Side-chain preferences of a nanobody modelled against a GNAT acetyltransferase

The target is a GNAT acetyltransferase from a Clostridiales bacterium: MNKPLLYQAAMQNVYGKQEQFTRSSITDALFVYLDGEPEPESIARVESHFRNRPLVCMTGAWEEQIKAQYPDAAVYWRTMMKPACRFTIPENTELPKGYFLTGMDKVSFEQHPFSHGENYSSFAAFHAEGSGAVVYYGGEIVAAASSFLSVNKEVELDVSTKETHREKKLASACIAWMLQDCMRRGITVHWDAQNEVSRHLAEKFGFEAETKYSVYWV

The starting nanobody is: QVQLQESGGGLVQPGGSLRLSCAASGSISSLDEVGWYRQDPGKGRELVALIYRNGLTEYAGSVKGRFTISRDNAKNTVYLEMSSLKPEDTAVYYCNAVKTYSTFIQEPFWGQGTQVTVSS

All structures and outcomes described here are computed predictions, and none has been tested by experiment.

For the first mutant, F104Y/Q106P, predicted binding strength shrinks sharply, so the starting nanobody remains the working design. Its CDR3 residue F104 rests against target L6, L30, E156, D158 and D192, while Q106 hydrogen-bonds to target R78. The mutant cannot be placed reliably. The added hydroxyl may crowd that site, or proline may distort the loop.

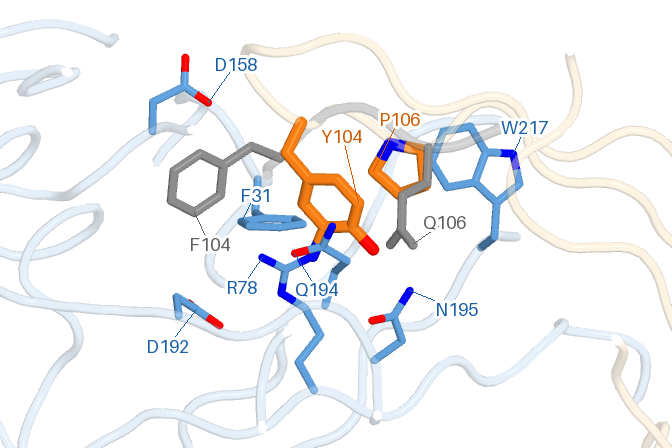
F104Y and Q106P near target F31, R78, D158 and Q194, with old side chains gray, new ones orange and target residues blue. Dashes in these pictures mark polar contacts in a single prediction; the text follows the consensus of the predictions, so the two can differ.

The pair E33T/E58D is predicted to fall far short of the working design. Binder E33 grazes target N195, and E58 lies near the like-charged target E196. No dependable complex emerges with the shorter side chains, and the old contacts do not explain so large a loss.

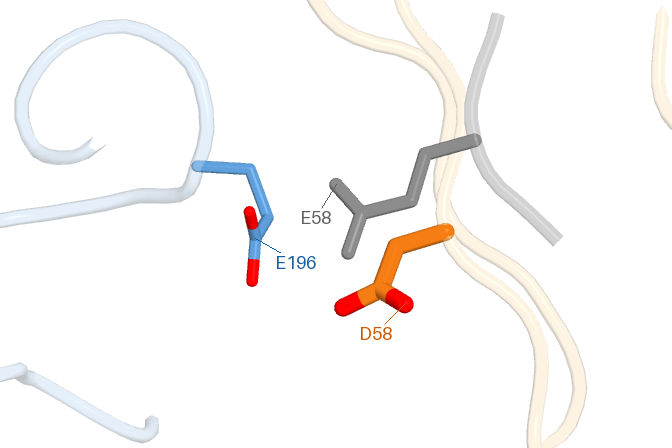
E58D beside target E196.

Following D32Y/R53L/S102G, expected affinity decreases steeply, and the binding geometry is uncertain. Leucine removes a possible repulsion between binder R53 and target R166, but tyrosine cannot keep the salt bridge from D32 in CDR1 to that same arginine. Glycine may also loosen CDR3.

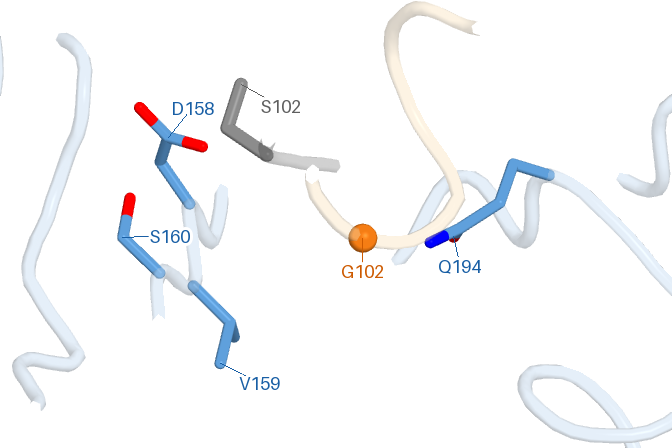
S102G overlaid on the earlier pose, with target D158, V159, S160 and Q194.

The T100L/Q106K mutant looks like a step backward in the model. Binder L100 meets target Q194 but loses the backbone hydrogen bond to target R166, and K106 gives up the bond to target R78. New contacts, including binder L56 against target E196 and V197, apparently fail to compensate.

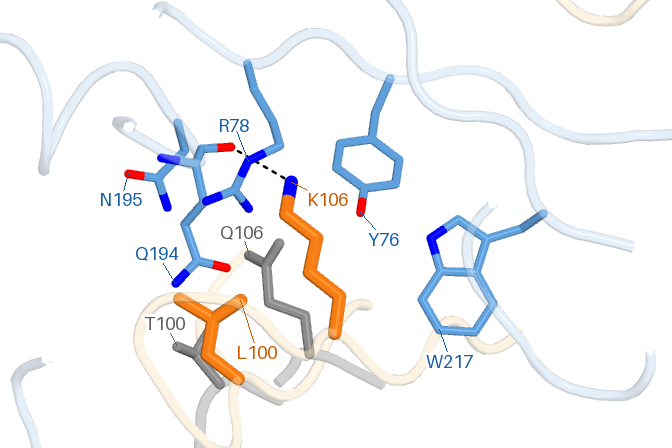
T100L and Q106K among target Y76, R78, Q194 and W217.

The binder with N54G/T100G/F104I is computed to underperform the working design badly, with no credible placement. Binder N54 has no steady contact to lose, but the glycines could make CDR2 and CDR3 too flexible, while isoleucine removes the well-surrounded ring at 104.

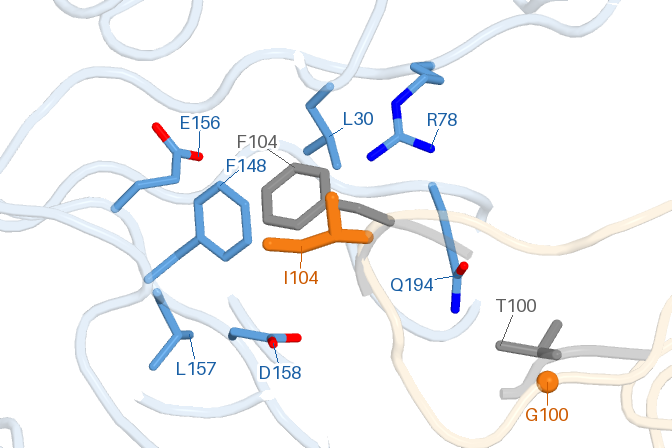
F104I and T100G with target L30, F148, D158 and Q194.

In terms of predicted binding, D32T/N96V/S102G is a large step backward. Binder N96 only brushes target Y76, whereas D32 supplies the salt bridge to target R166. Losing that charge is a plausible cause, although the complex is unresolved and S102G again accompanies the swap.

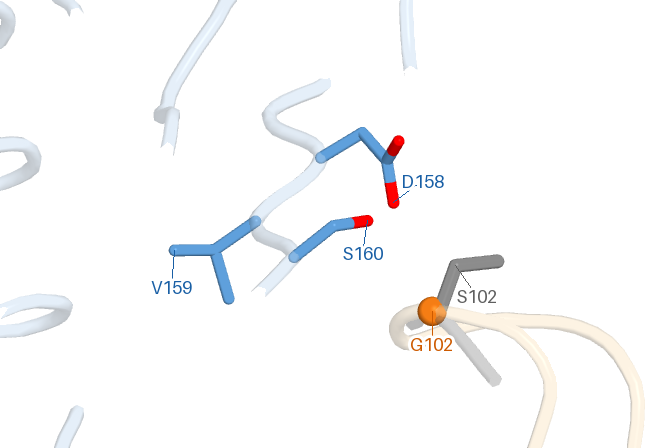
S102G beside target D158, V159 and S160.

For E58Q/N96K/F104I, modelled binding weakens greatly and no trustworthy pose remains. Any benefit from neutralizing binder E58 near target E196 seems outweighed, perhaps by the missing F104 ring or by the new lysine near target Y76.

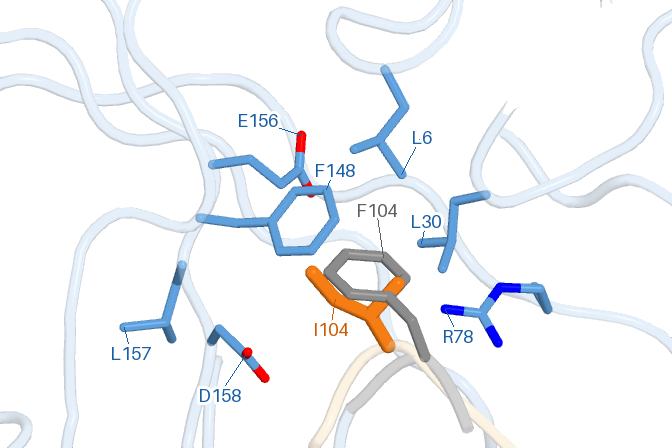
F104I among target L6, L30, F148 and D158.

The set R53M/S102T/Q106D ranks far below the working design in the predictions. Aspartate may be too short to reproduce the contacts of binder Q106 with target R78 and Q194, and branched threonine may crowd the target stretch from D158 to S160. Without a reliable structure, both ideas are tentative.

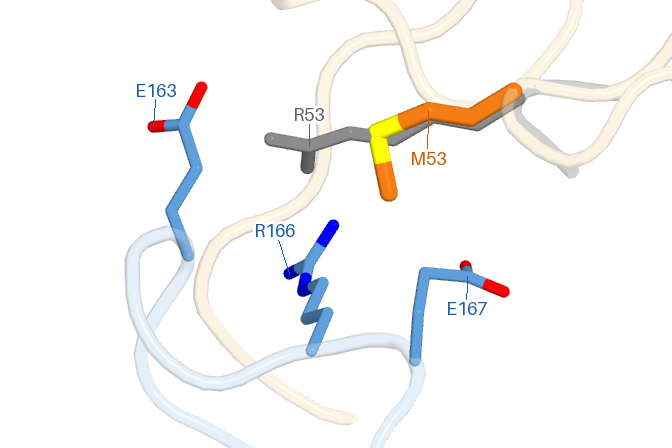
R53M overlaid on the earlier pose, near target E163, R166 and E167.

After S30D/N96R/Y101F, computed affinity drops markedly, leaving the pose in doubt. Binder S30 lies against target E163, so aspartate there could be repelled. The other swaps add a bulky charge near target Y76 and remove a hydroxyl from a residue that skims target S160 and R166.

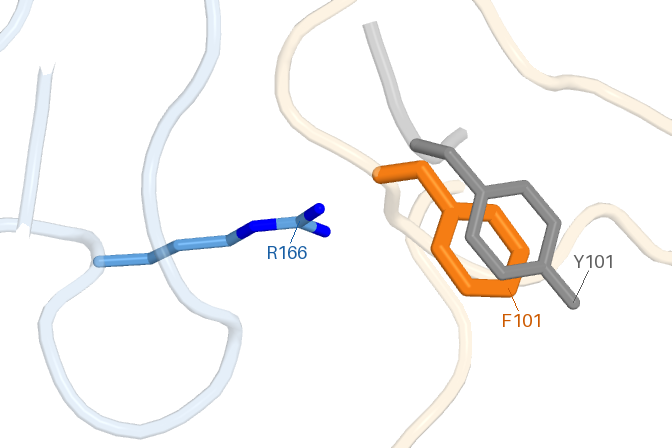
Y101F overlaid on the earlier pose, beside target R166.

The Y101K/F104I mutant looks like a predicted setback. Binder K101 still grazes target S160. I104 keeps target L30 and D158 and gains F148, but loses L6, E156 and D192, while neighbouring binder T103 loses its backbone bond to target R78. Isoleucine thus permits a modelled complex, but probably fills the site less well than phenylalanine.

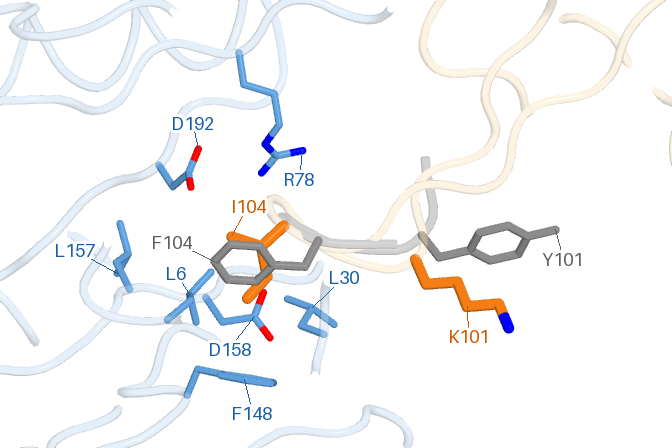
F104I and Y101K with target L6, L30, F148, D158 and D192.

The binder with R53T/Q106S is expected to underperform the working design. T53 makes no steady contact, and S106 no longer bonds to target R78. Neither relief from the like charge of target R166 nor a new salt bridge between binder E58 and target K212 appears to make up for the shortened side chains.

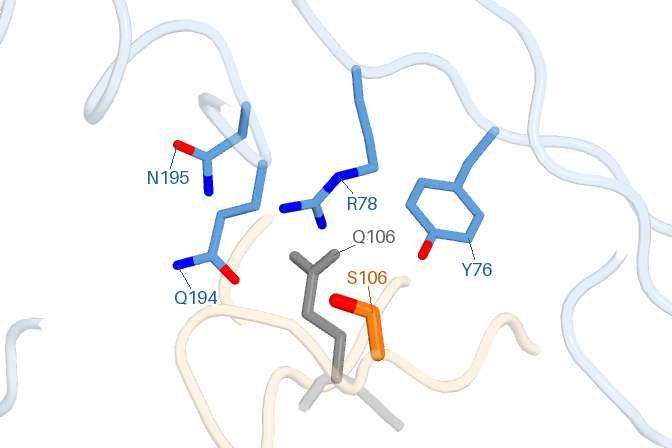
Q106S near target Y76, R78, Q194 and N195.

In terms of predicted binding, L56M/P108V is an improvement, and both swaps enter the working design. Where L56 in CDR2 has no steady partner, methionine lies against target E196 and V197, suggesting that its longer, flexible chain suits this helix. V108 keeps proline's contact with target Y76 but not W217. Binder Q39 gains a hydrogen bond to the backbone of target P71, while Q106 loses its bond to target R78, which therefore seems dispensable.

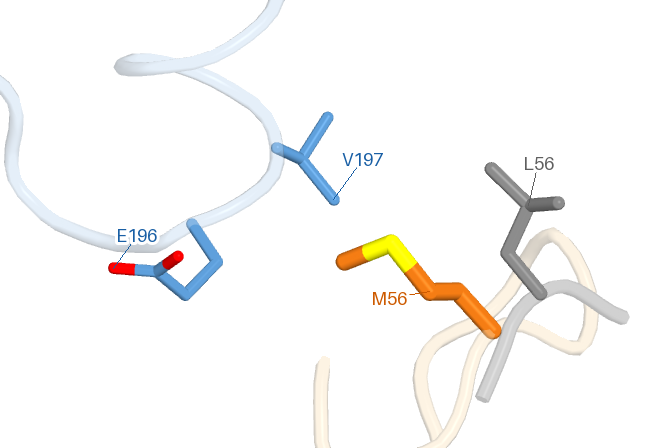
L56M beside target E196 and V197.

For N54Q/S102N, modelled binding strength shrinks. Binder Q54 sits closer against target V197, and N102 adds a hydrogen bond to target D158, but F104 loses contact with target D192. The larger residue at 102 may gain its bond by unsettling the nearby phenylalanine.

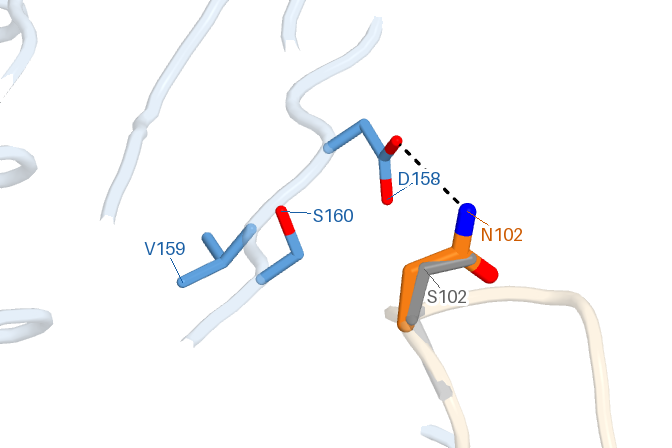
S102N with target D158, V159 and S160.

The set Y52F/T100Y/Q106R is predicted to outperform the working design and replaces it. F52 adds target E196 to its contacts with N195 and V197. Y100 reaches target Q194 while keeping the backbone bond to R166 that the earlier leucine mutant lacks. R106 trades faint contacts with target R78 and Q194 for a place against Y76, whose aromatic ring may suit a flat, cationic guanidinium group. The individual contributions cannot be separated.

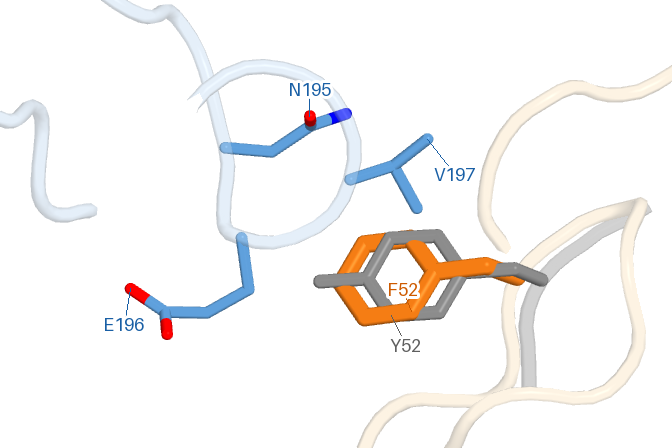
Y52F beside target N195, E196 and V197.

Following Y100W/F104V/V108M, expected affinity falls far below that of the new working design, with no convincing complex. Valine probably cannot span the F104 site, which now also includes target F31 and R78. The larger residues at binder 100 and 108 may meanwhile crowd target Q194 and W217, respectively.

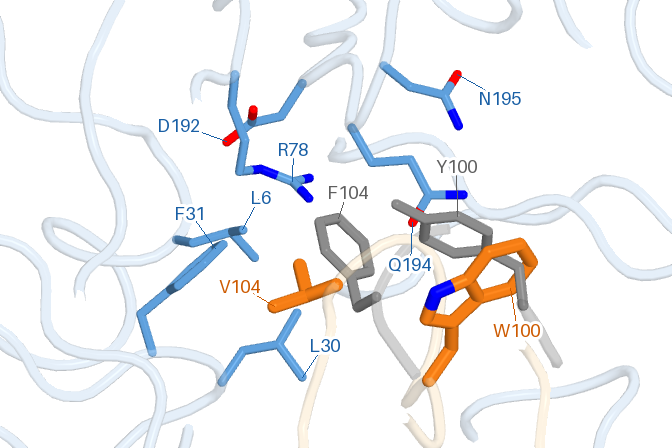
F104V and Y100W among target L6, L30, F31, D192 and Q194.

The R53L/R106E mutant looks like a step backward by computation. Leucine retains only a slight touch of binder R53's contact with target E167, and glutamate loses R106's contact with target Y76. Binder S30 also loses a hydrogen bond to target E163. The arginines' contacts may be worth more than any repulsion from target R166 costs.

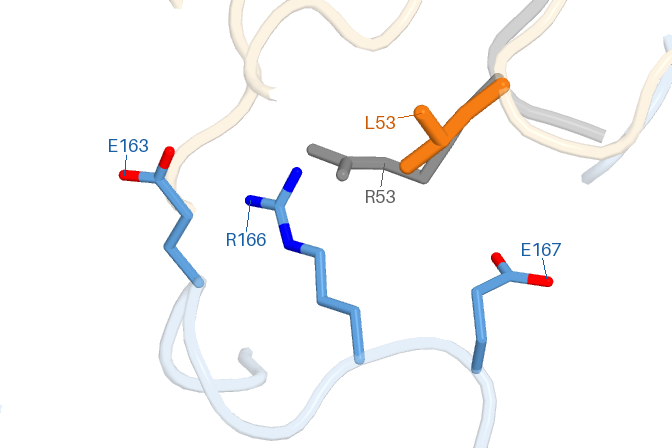
R53L near target E163, R166 and E167.

The binder with N54Y/M56Y/F104V is predicted to trail the working design by a wide margin, and its position is indeterminate. The F104 ring is again missing, and a rigid tyrosine may not follow target E196, V197 and H200 as binder M56 does. N54 has only a glancing contact with target V197 to lose.

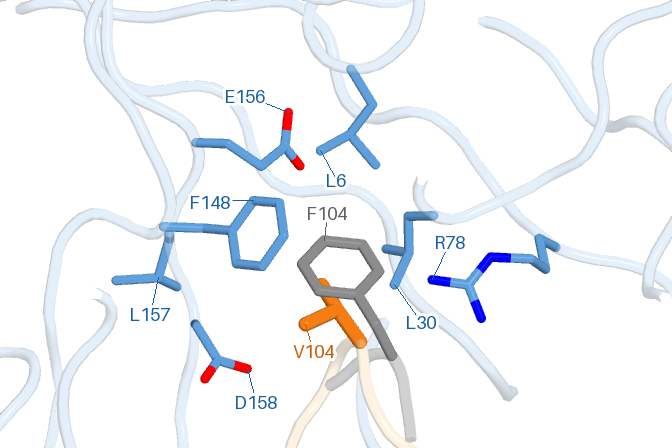
F104V among target L6, L30, R78, F148 and D158.

In terms of modelled binding, L31F/N96Y improves on the working design and is kept. Neither binder position contacts the target steadily before or after the swaps, and binder S30 loses its interactions with target E163. The contacts do not explain this gain.

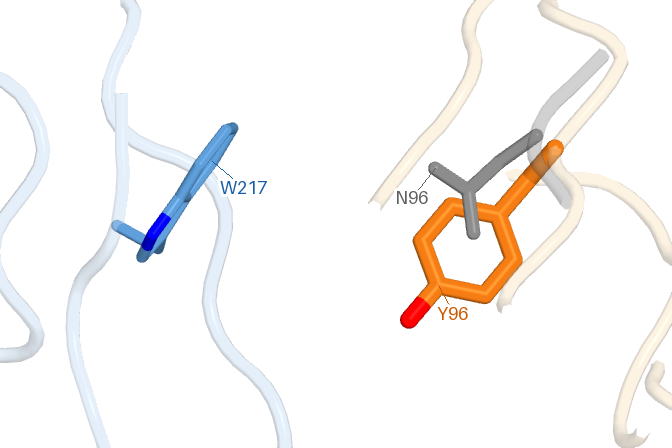
N96Y with target W217.

This last mutant is the best design overall and is predicted to bind far better than the start. It carries L31F, Y52F, L56M, N96Y, T100Y, Q106R and P108V: QVQLQESGGGLVQPGGSLRLSCAASGSISSFDEVGWYRQDPGKGRELVALIFRNGMTEYAGSVKGRFTISRDNAKNTVYLEMSSLKPEDTAVYYCYAVKYYSTFIREVFWGQGTQVTVSS

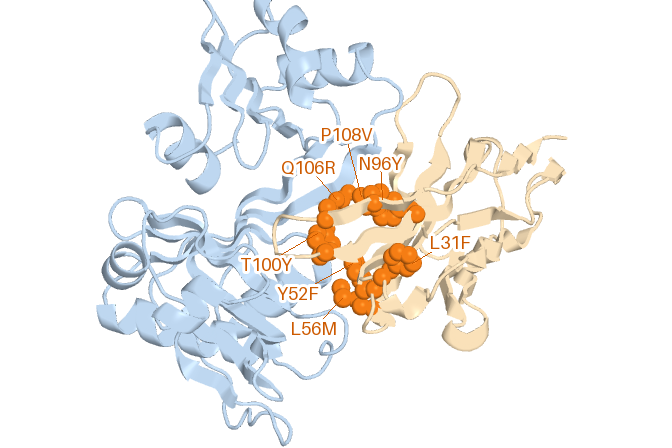
The final complex, with the target pale blue, the binder pale orange and side chains that differ from the start as orange spheres.

Against this target, the predictions favor a CDR3 anchored by phenylalanine at 104, among target L6, L30, F31, R78, F148, E156, D158 and D192. Beside it, binder T103 and Y101 make backbone hydrogen bonds along target D158 to S160. The favored combination also has tyrosine at 100 against target Q194, arginine at 106 against target Y76 and a compact valine at 108 against target W217. Outside CDR3, it pairs acidic D32 with target R166 and sets hydrophobic F52 and M56 on the helix around target V197, while framework Y37, Q39, G44, R45 and W110 meet target P71 to V75. Aromatic residues at binder 31 and 96 are favored together, for no evident reason.

The predictions disfavor mutants that replace binder F104, D32, R53 or S102, introduce glycine into the loops, or put proline, serine or an acid at 106. Because every mutant combines swaps, these are inferred preferences, and none is established for a single position.